Researcher: The binder covers a patch of strands and loops, rich in basic and aromatic side chains, on a Flavobacteriaceae head-tail adaptor protein.

The target is: MNRNEAYIGELTERVTIQSYVESKSQSTGATTSTWQVLKNCWAKVEDVSGTEEIEGRIVYVNKKSFVLRYDARLVGPGATKEKQVLFDDEKYNIVSVSKIGVKRYLRIKAFKID

The starting binder, an 87-residue minibinder, is: SLKMKDAALNSMVEMIFDLEDLSDDQKIQIDDAFFSYSDLLTEEVAIEALELLIEEGSVKDLIDALSPEKFKYMRELMIEVQEIIDQ

This is the structural model for those sequences.
């Protein structure tokens, strides 16, 4: 029997938080930049309709809300810069992160990118 | 089903967080440990371990209740979790 209580038992989707990381080859001196896994975690995933300001324009985008357990690495100024959510083989750019409760959960709103 | 297994494991994490007085770093470590073991665990093991955790009321007592044969990987996970709790 499924019960919808707070978020206990609702974090049933698997998502990956990726970070864009620069590394430098010691053999060539070349800088390479790749998306690397920050963590794999469970999340509740919901579709969200809305608009975003992208490059000074307001556009209608396909957004999702990802609720996951609190992680201080994702909170604060610049914490989500160069981070993405990978879900169901799709990449999502993070628009905002908001707290739910006192260090209980985070809500990440993100839009799909190609 | 994978969703049933993951729901049980997620519920165990939430329960452990409610049962123990943990720092933010300990919570991240425990979450990571559960996720890392998730593919080694079956739905049956995860559900039964959740039920036993509810009955026992602590990770320490759960370890003692988990038979080594059926719950090998769950027991390994709980031992790792107890080590994190004890930091």
């Amino acid at each position: 029997m499924n019960r919808n209580e707070a978020y206990i038992g609702e974090l049933t989707e698997r998502v990956t938080i990726q970070s864009y990381v620069e590394s430098k080859s010691q053999s060539t001196g070349a800088t390479t930049s790749t998306w690397q896994v920050l963590k794999n975690c469970w999340a509740k995933v919901e579709d969200v309709s809305g608009t975003e300001e992208i490059e000074g324009r307001i556009v209608y985008v396909n957004k999702k809300s990802f609720v996951l357990r609190y992680d201080a690495r994702l909170v604060g100024p610049g914490a989500t810069k160069e981070k993405q959510v990978l879900f169901d083989d799709e990449k999502y750019n993070i628009v905002s992160v908001s707290k739910i409760g006192v260090k209980r959960y985070l809500r990440i709103k993100a839009f799909k990118i190609d | 089903s994978l969703k049933m297994k993951d729901a049980a494991l997620n519920s165990m994490v939430e329960m452990i967080f409610d049962l123990e007085d943990l720092s933010d770093d300990q919570k991240i470590q425990i979450d990571d440990a559960f996720f890392s073991y998730s593919d080694l665990l079956t739905e049956e093991v995860a559900i039964e371990a959740l039920e036993l955790l509810i009955e026992e009321g602590s990770v320490k007592d759960l370890i003692d209740a988990l038979s080594p044969e059926k719950f090998k990987y769950m027991r390994e996970l709980m031992i790792e979790v107890q080590e994190i709790i004890d930091q």

Modeller: All structures and effects here come from computer predictions of the interface, not measurements. Binder helix 1 supplies the contacts from positions 3 to 17, and helix 2 those from 24 to 39. Each step modifies the reference, the best design so far.

Researcher: The first step changes L to F at position 9 and F to W at 17, which touch target W42 and R69 respectively. What happens?

Modeller: The pair outperforms the start in silico and becomes the reference. Both keep their partners, and binder D18 gains a salt bridge to target R104. Larger rings may cover those partners better.

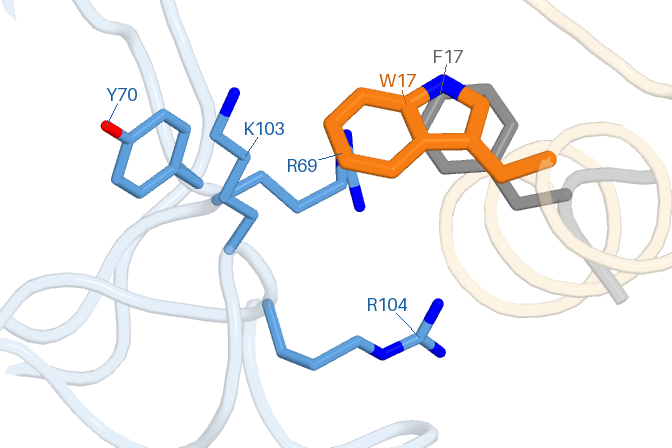
F to W at binder position 17 near target R69 and Y70, with the old side chain gray, the new orange and target residues blue. Each close-up shows one of several predicted models, with close polar atoms joined by dashes; the text counts only contacts that most of the models share.

Researcher: What about D to E at 6 and D to G at 31? D6 contacts target R14 and W42; D31 pairs with target K39 and R69.

Modeller: The modelled interface deteriorates sharply, with no reliable placement. Glycine removes a charge and can destabilize a helix, though either substitution could be responsible.

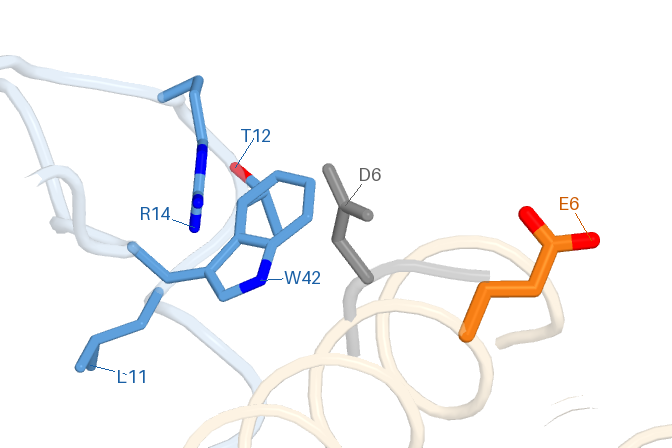
D to E at 6, near target R14 and W42.

Researcher: Next come K to E at 3, D to S at 39 and T to S at 42. K3 touches target T12, D39 pairs with target R14, and loop residue T42 has no stable partner.

Modeller: This greatly outperforms the reference in silico and replaces it. E3 still touches T12, while neither serine makes a lasting contact. The contacts don't explain the gain.

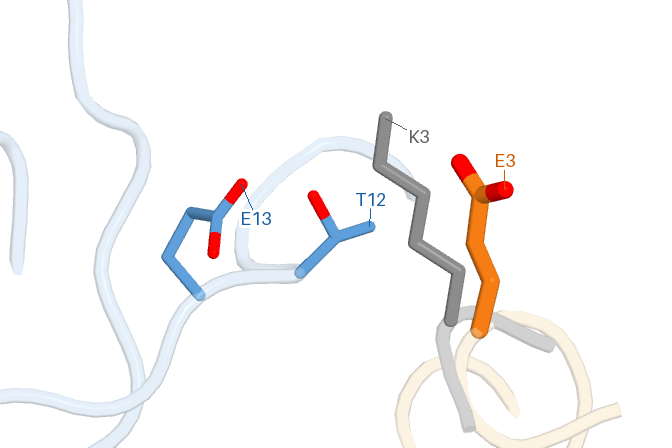
K to E at 3, near target T12 and E13.

Researcher: And E to K at 3, E to F at 14 and S to Y at 39? E3 touches target T12, E14 meets target I8, R69, R104 and Y105, and S39 is free.

Modeller: The variant underperforms in silico. K3 keeps T12, F14 lies against the same four residues, and Y39 hydrogen-bonds to target R14. The new packing may not repay the lost salt bridges at 14.

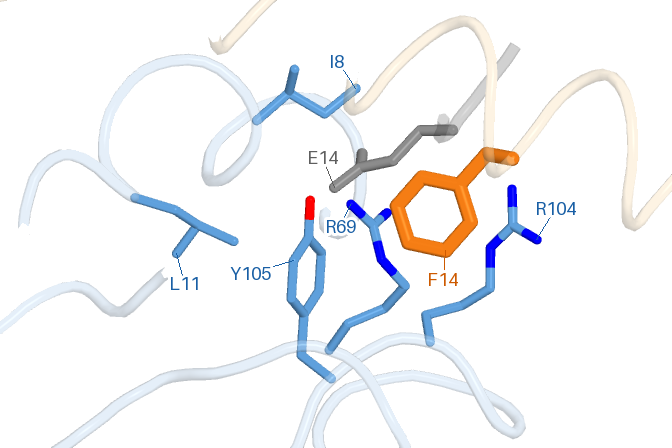
E to F at 14, near target I8, R69, R104 and Y105.

Researcher: Suppose E to F at 14 and S to Y at 39 accompany N to D at 10. N10 touches target W42 and hydrogen-bonds to target R69 and the L11 backbone.

Modeller: The modelled interface deteriorates greatly. The binder shifts: D10 pairs with R69, F14 moves onto target I8, L11 and W42, and Y39 finds no partner. Aspartate cannot donate a hydrogen bond as asparagine does, which may matter.

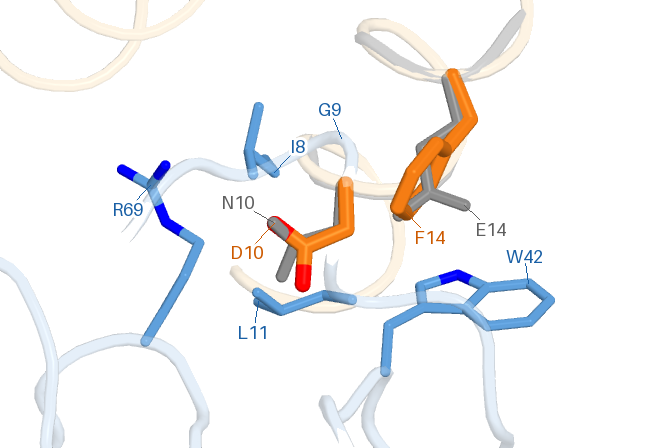
E to F at 14 and N to D at 10 near target L11 and R69, with the old binder overlaid on the new pose.

Researcher: What if N to D at 10 joins D to F at 6, replacing the aspartate against target R14 and W42?

Modeller: That underperforms badly in silico. F6 rests on target T12 and W42; D10 meets target I8, G9 and R69 but loses L11. Suspicion grows around D10, though it isn't isolated.

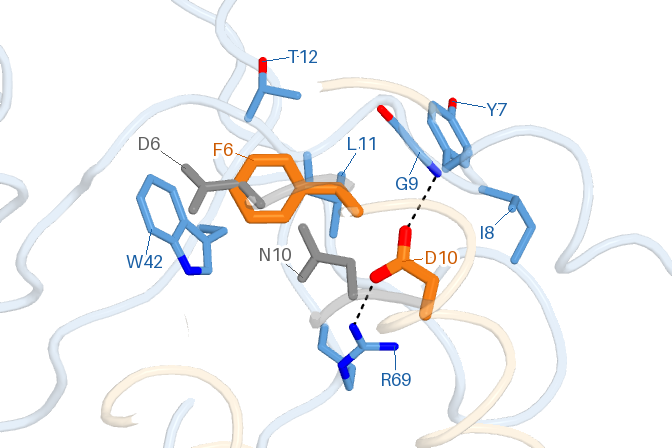
N to D at 10 and D to F at 6, near target G9, W42 and R69.

Researcher: Now N to Q at 10, E to W at 14 and F to N at 35? The first two contact target R69; F35 covers target R14, N40, C41 and W42.

Modeller: The modelled interface deteriorates severely, and no dependable pose emerges. Crowding on helix 1 and lost hydrophobic contact on helix 2 are both plausible.

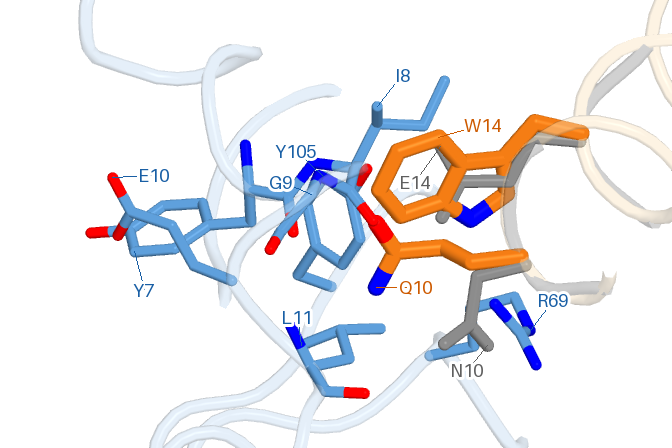
E to W at 14 and N to Q at 10 near target R69 and Y105, overlaid on the earlier pose.

Researcher: How do N to D at 10 and E to F at 14, both at target R69, fare by themselves?

Modeller: They underperform heavily in silico, leaving the placement uncertain. So the similar, earlier loss doesn't require Y39.

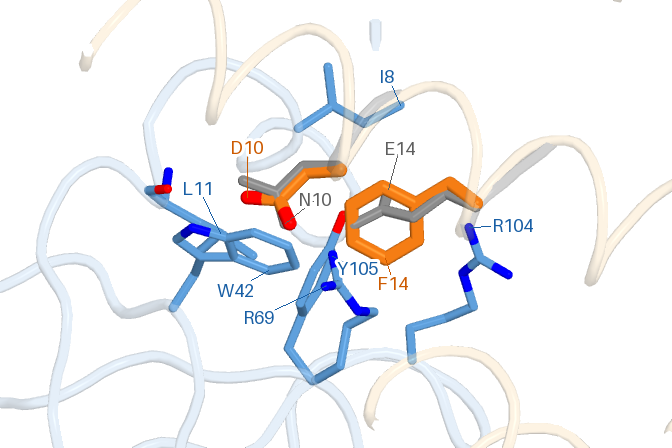
E to F at 14 and N to D at 10 near target L11 and R69, overlaid on the earlier pose.

Researcher: Consider E to L at 3, beside target T12, and F to W at 35, on the patch around target W42.

Modeller: Here the modelled interface deteriorates greatly, without a trustworthy pose. Tryptophan may be too bulky, but leucine's share is unknown.

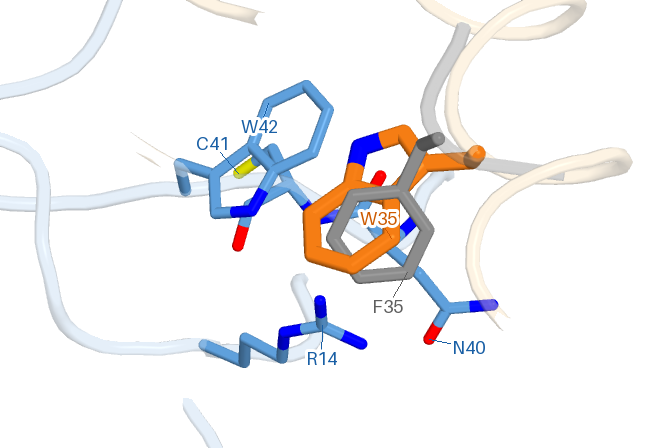
F to W at 35 near target N40, C41 and W42, overlaid on the earlier pose.

Researcher: And E to D at 3 with D to N at 18, which touch target T12 and R104 respectively?

Modeller: The pair underperforms by a wide margin in silico. D3 only grazes T12, N18 loses the salt bridge, and binder E14 loses its own to target R69. Charge pairing here probably helps.

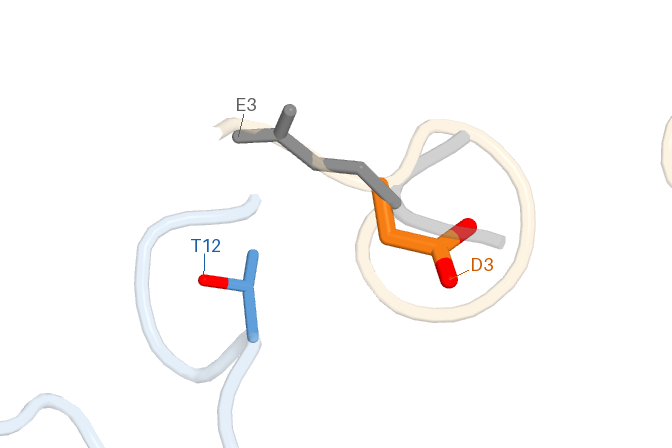
E to D at 3, near target T12.

Researcher: Take E to K at 3, D to F at 6 and E to F at 14. The old residues meet target T12, R14 with W42, and the R69 region, respectively.

Modeller: The modelled interface improves, and this becomes the reference. K3 pairs with target E10, F6 covers target T12 and W42, and F14 covers target I8, R69, R104 and Y105. Binder N10 switches its backbone partner to I8. K3 and F14 earlier lost ground alongside Y39, so the combination seems to matter.

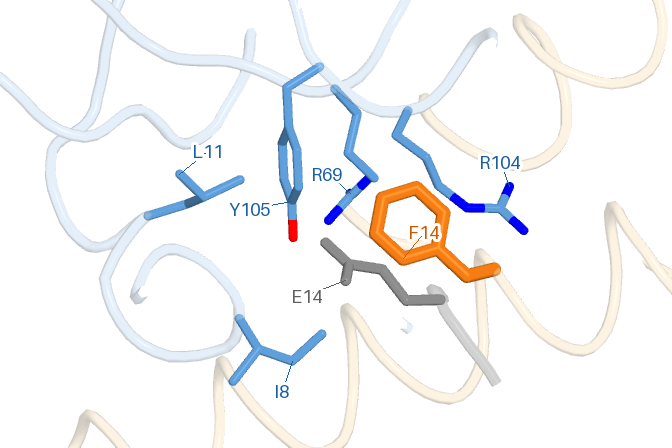
E to F at 14, near target I8, R69, R104 and Y105.

Researcher: Then F to G at 14, D to E at 32 and F to H at 35? Both rings cover their target patches, and D32 pairs with target K39.

Modeller: The modelled interface deteriorates drastically, with no credible pose. Giving up two hydrophobic rings is a likely cause.

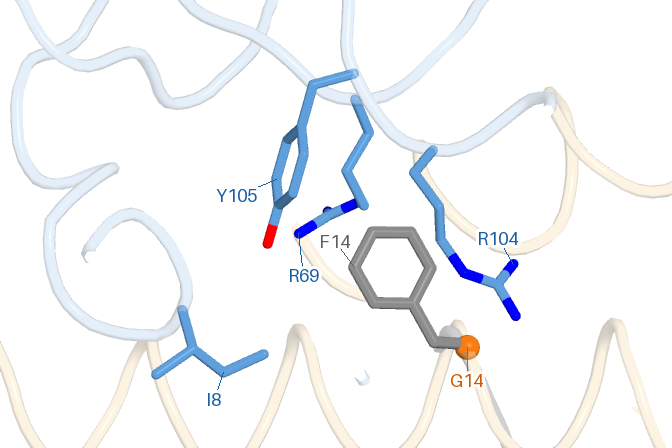
F to G at 14 near target I8 and Y105, overlaid on the earlier pose.

Researcher: What about F to M at both 6 and 14, plus F to V at 35? Target W42 meets F6 and F35, while target Y105 meets F14.

Modeller: It roughly ties in silico, so the reference stays. M6 touches target L11, T12 and W42, M14 loses only target I8, and V35 keeps target C41 and W42. Hydrophobic character may matter more than aromaticity.

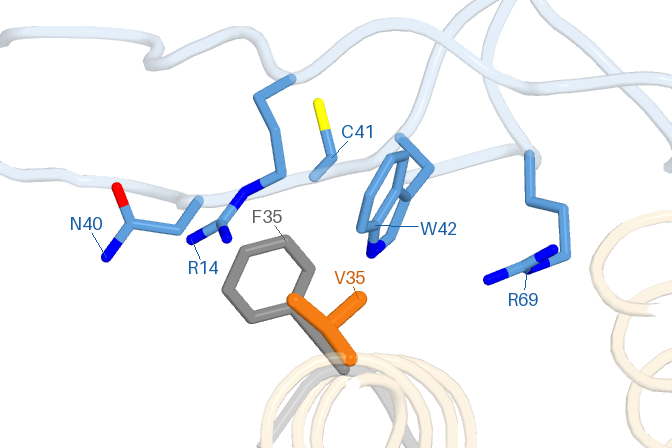
F to V at 35, near target C41 and W42.

Researcher: Next are F to D at 6, V to I at 13 and F to E at 14. F6 lies on target T12 and W42; the others touch target R69.

Modeller: This underperforms in silico. D6 and E14 regain salt bridges to target R14 and R69, and I13 adds W42, but binder K3 and N10 lose target E10 and I8. The restored charges apparently don't compensate.

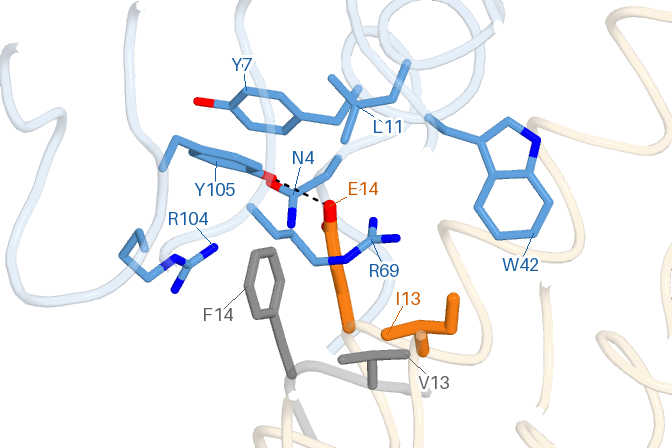
F to E at 14 and V to I at 13, near target W42, R69 and Y105.

Researcher: And F to E at 14, K to R at 27 and I to L at 28? F14 covers its patch, K27 is free, and I28 touches target D71 and R73.

Modeller: The modelled interface deteriorates markedly. E14 pairs with target R69 and R104, R27 just brushes target K103, and L28 loses R73. Binder N10 loses two hydrogen bonds, which may contribute.

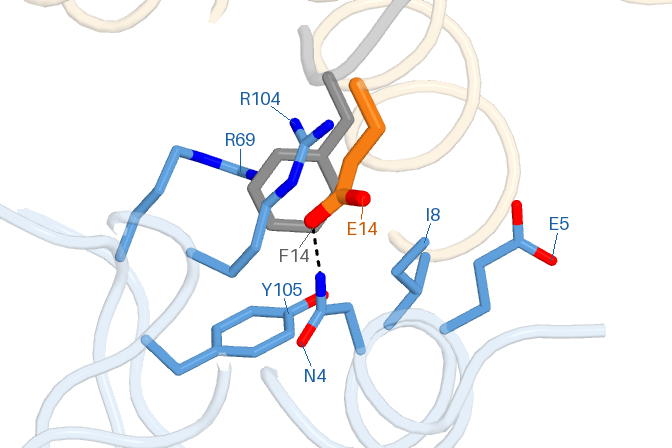
F to E at 14, near target R69, R104 and Y105.

Researcher: Suppose F to H at 14, I to F at 28 and F to Y at 35, at target Y105, D71 and W42 respectively?

Modeller: The trio underperforms severely in silico and has no settled pose. Added polarity or bulk could explain it.

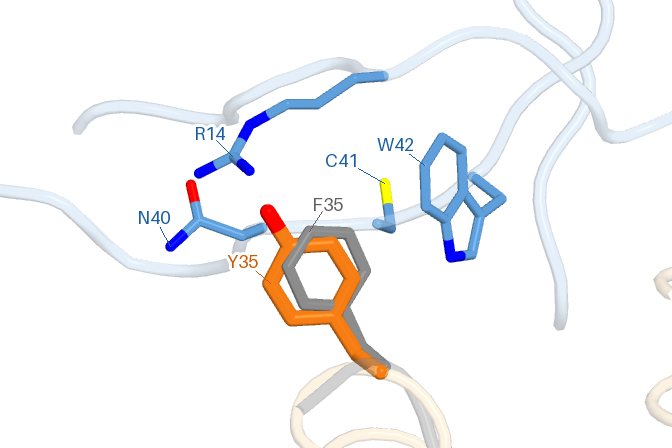
F to Y at 35 near target R14 and W42, overlaid on the earlier pose.

Researcher: What of V to Y at 13, K to D at 27 and D to E at 31? V13 touches target R69, K27 has no lasting partner, and D31 bridges target K39 and R69.

Modeller: The modelled interface deteriorates sharply, and the placement is unreliable. Longer side chains may crowd R69.

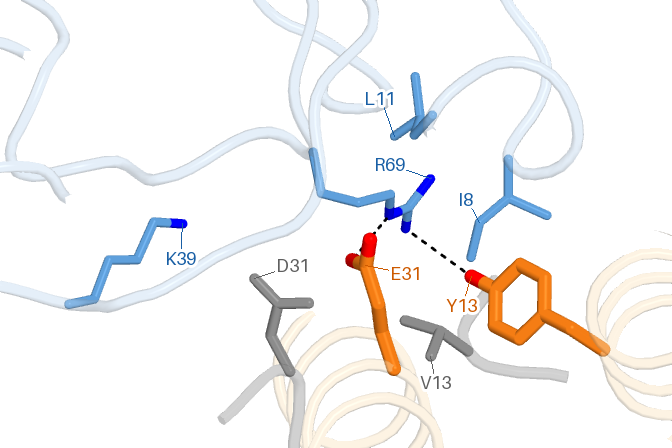
D to E at 31 and V to Y at 13, near target K39 and R69.

Researcher: And N to S at 10 with F to E at 14? Both old residues contact target I8, R69 and Y105.

Modeller: They underperform in silico. S10 keeps I8 contact and the R69 hydrogen bond but loses those to the I8 backbone and Y105. E14 meets only Y105 and target R104. The thinner network probably costs something.

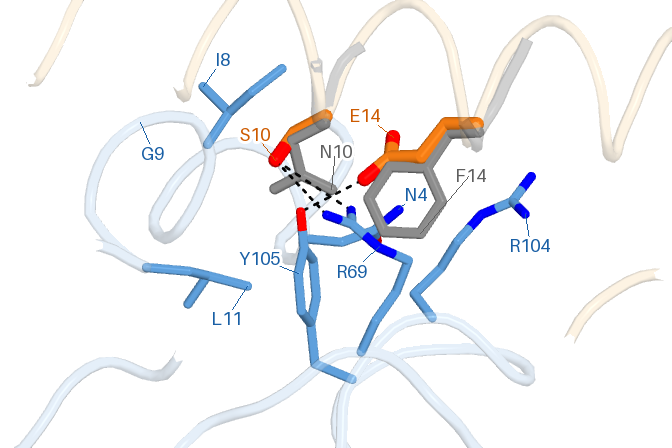
N to S at 10 and F to E at 14, near target I8, R69 and Y105.

Researcher: Which design comes out best, and what does this target want?

Modeller: The best carries F6, F9, F14, W17, S39 and S42, with K3 restored. Its modelled interface is confident and improves greatly on the start.

Its sequence is: SLKMKFAAFNSMVFMIWDLEDLSDDQKIQIDDAFFSYSSLLSEEVAIEALELLIEEGSVKDLIDALSPEKFKYMRELMIEVQEIIDQ

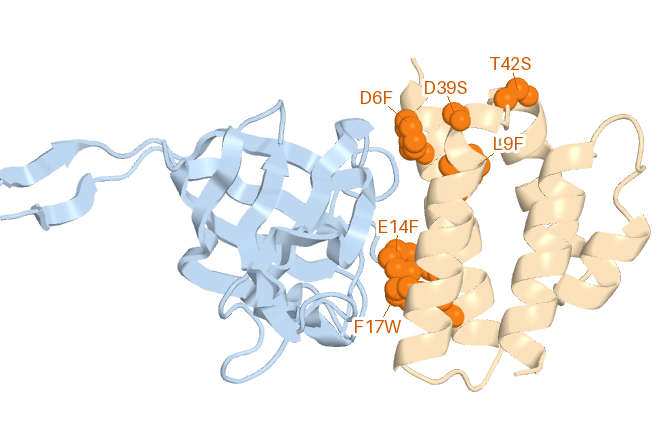
The final complex, target pale blue and binder pale orange, with changed side chains as orange spheres.

Modeller: The predictions favor hydrophobic side chains at binder positions 6 and 35 around target W42, and at 14 against target R69, R104 and Y105. Phenylalanine suits all three, and methionines at 6 and 14 with valine at 35 do about as well. They also favor N10 for hydrogen bonding, V13 and W17 against R69, I28 against target D71 and R73, and aspartates at 18, 24, 31 and 32 facing the target's basic residues.

They disfavor designs that replace N10, D18 or D31, or put polar or larger residues at 35. Every step combines substitutions, so these preferences for single positions remain inferences.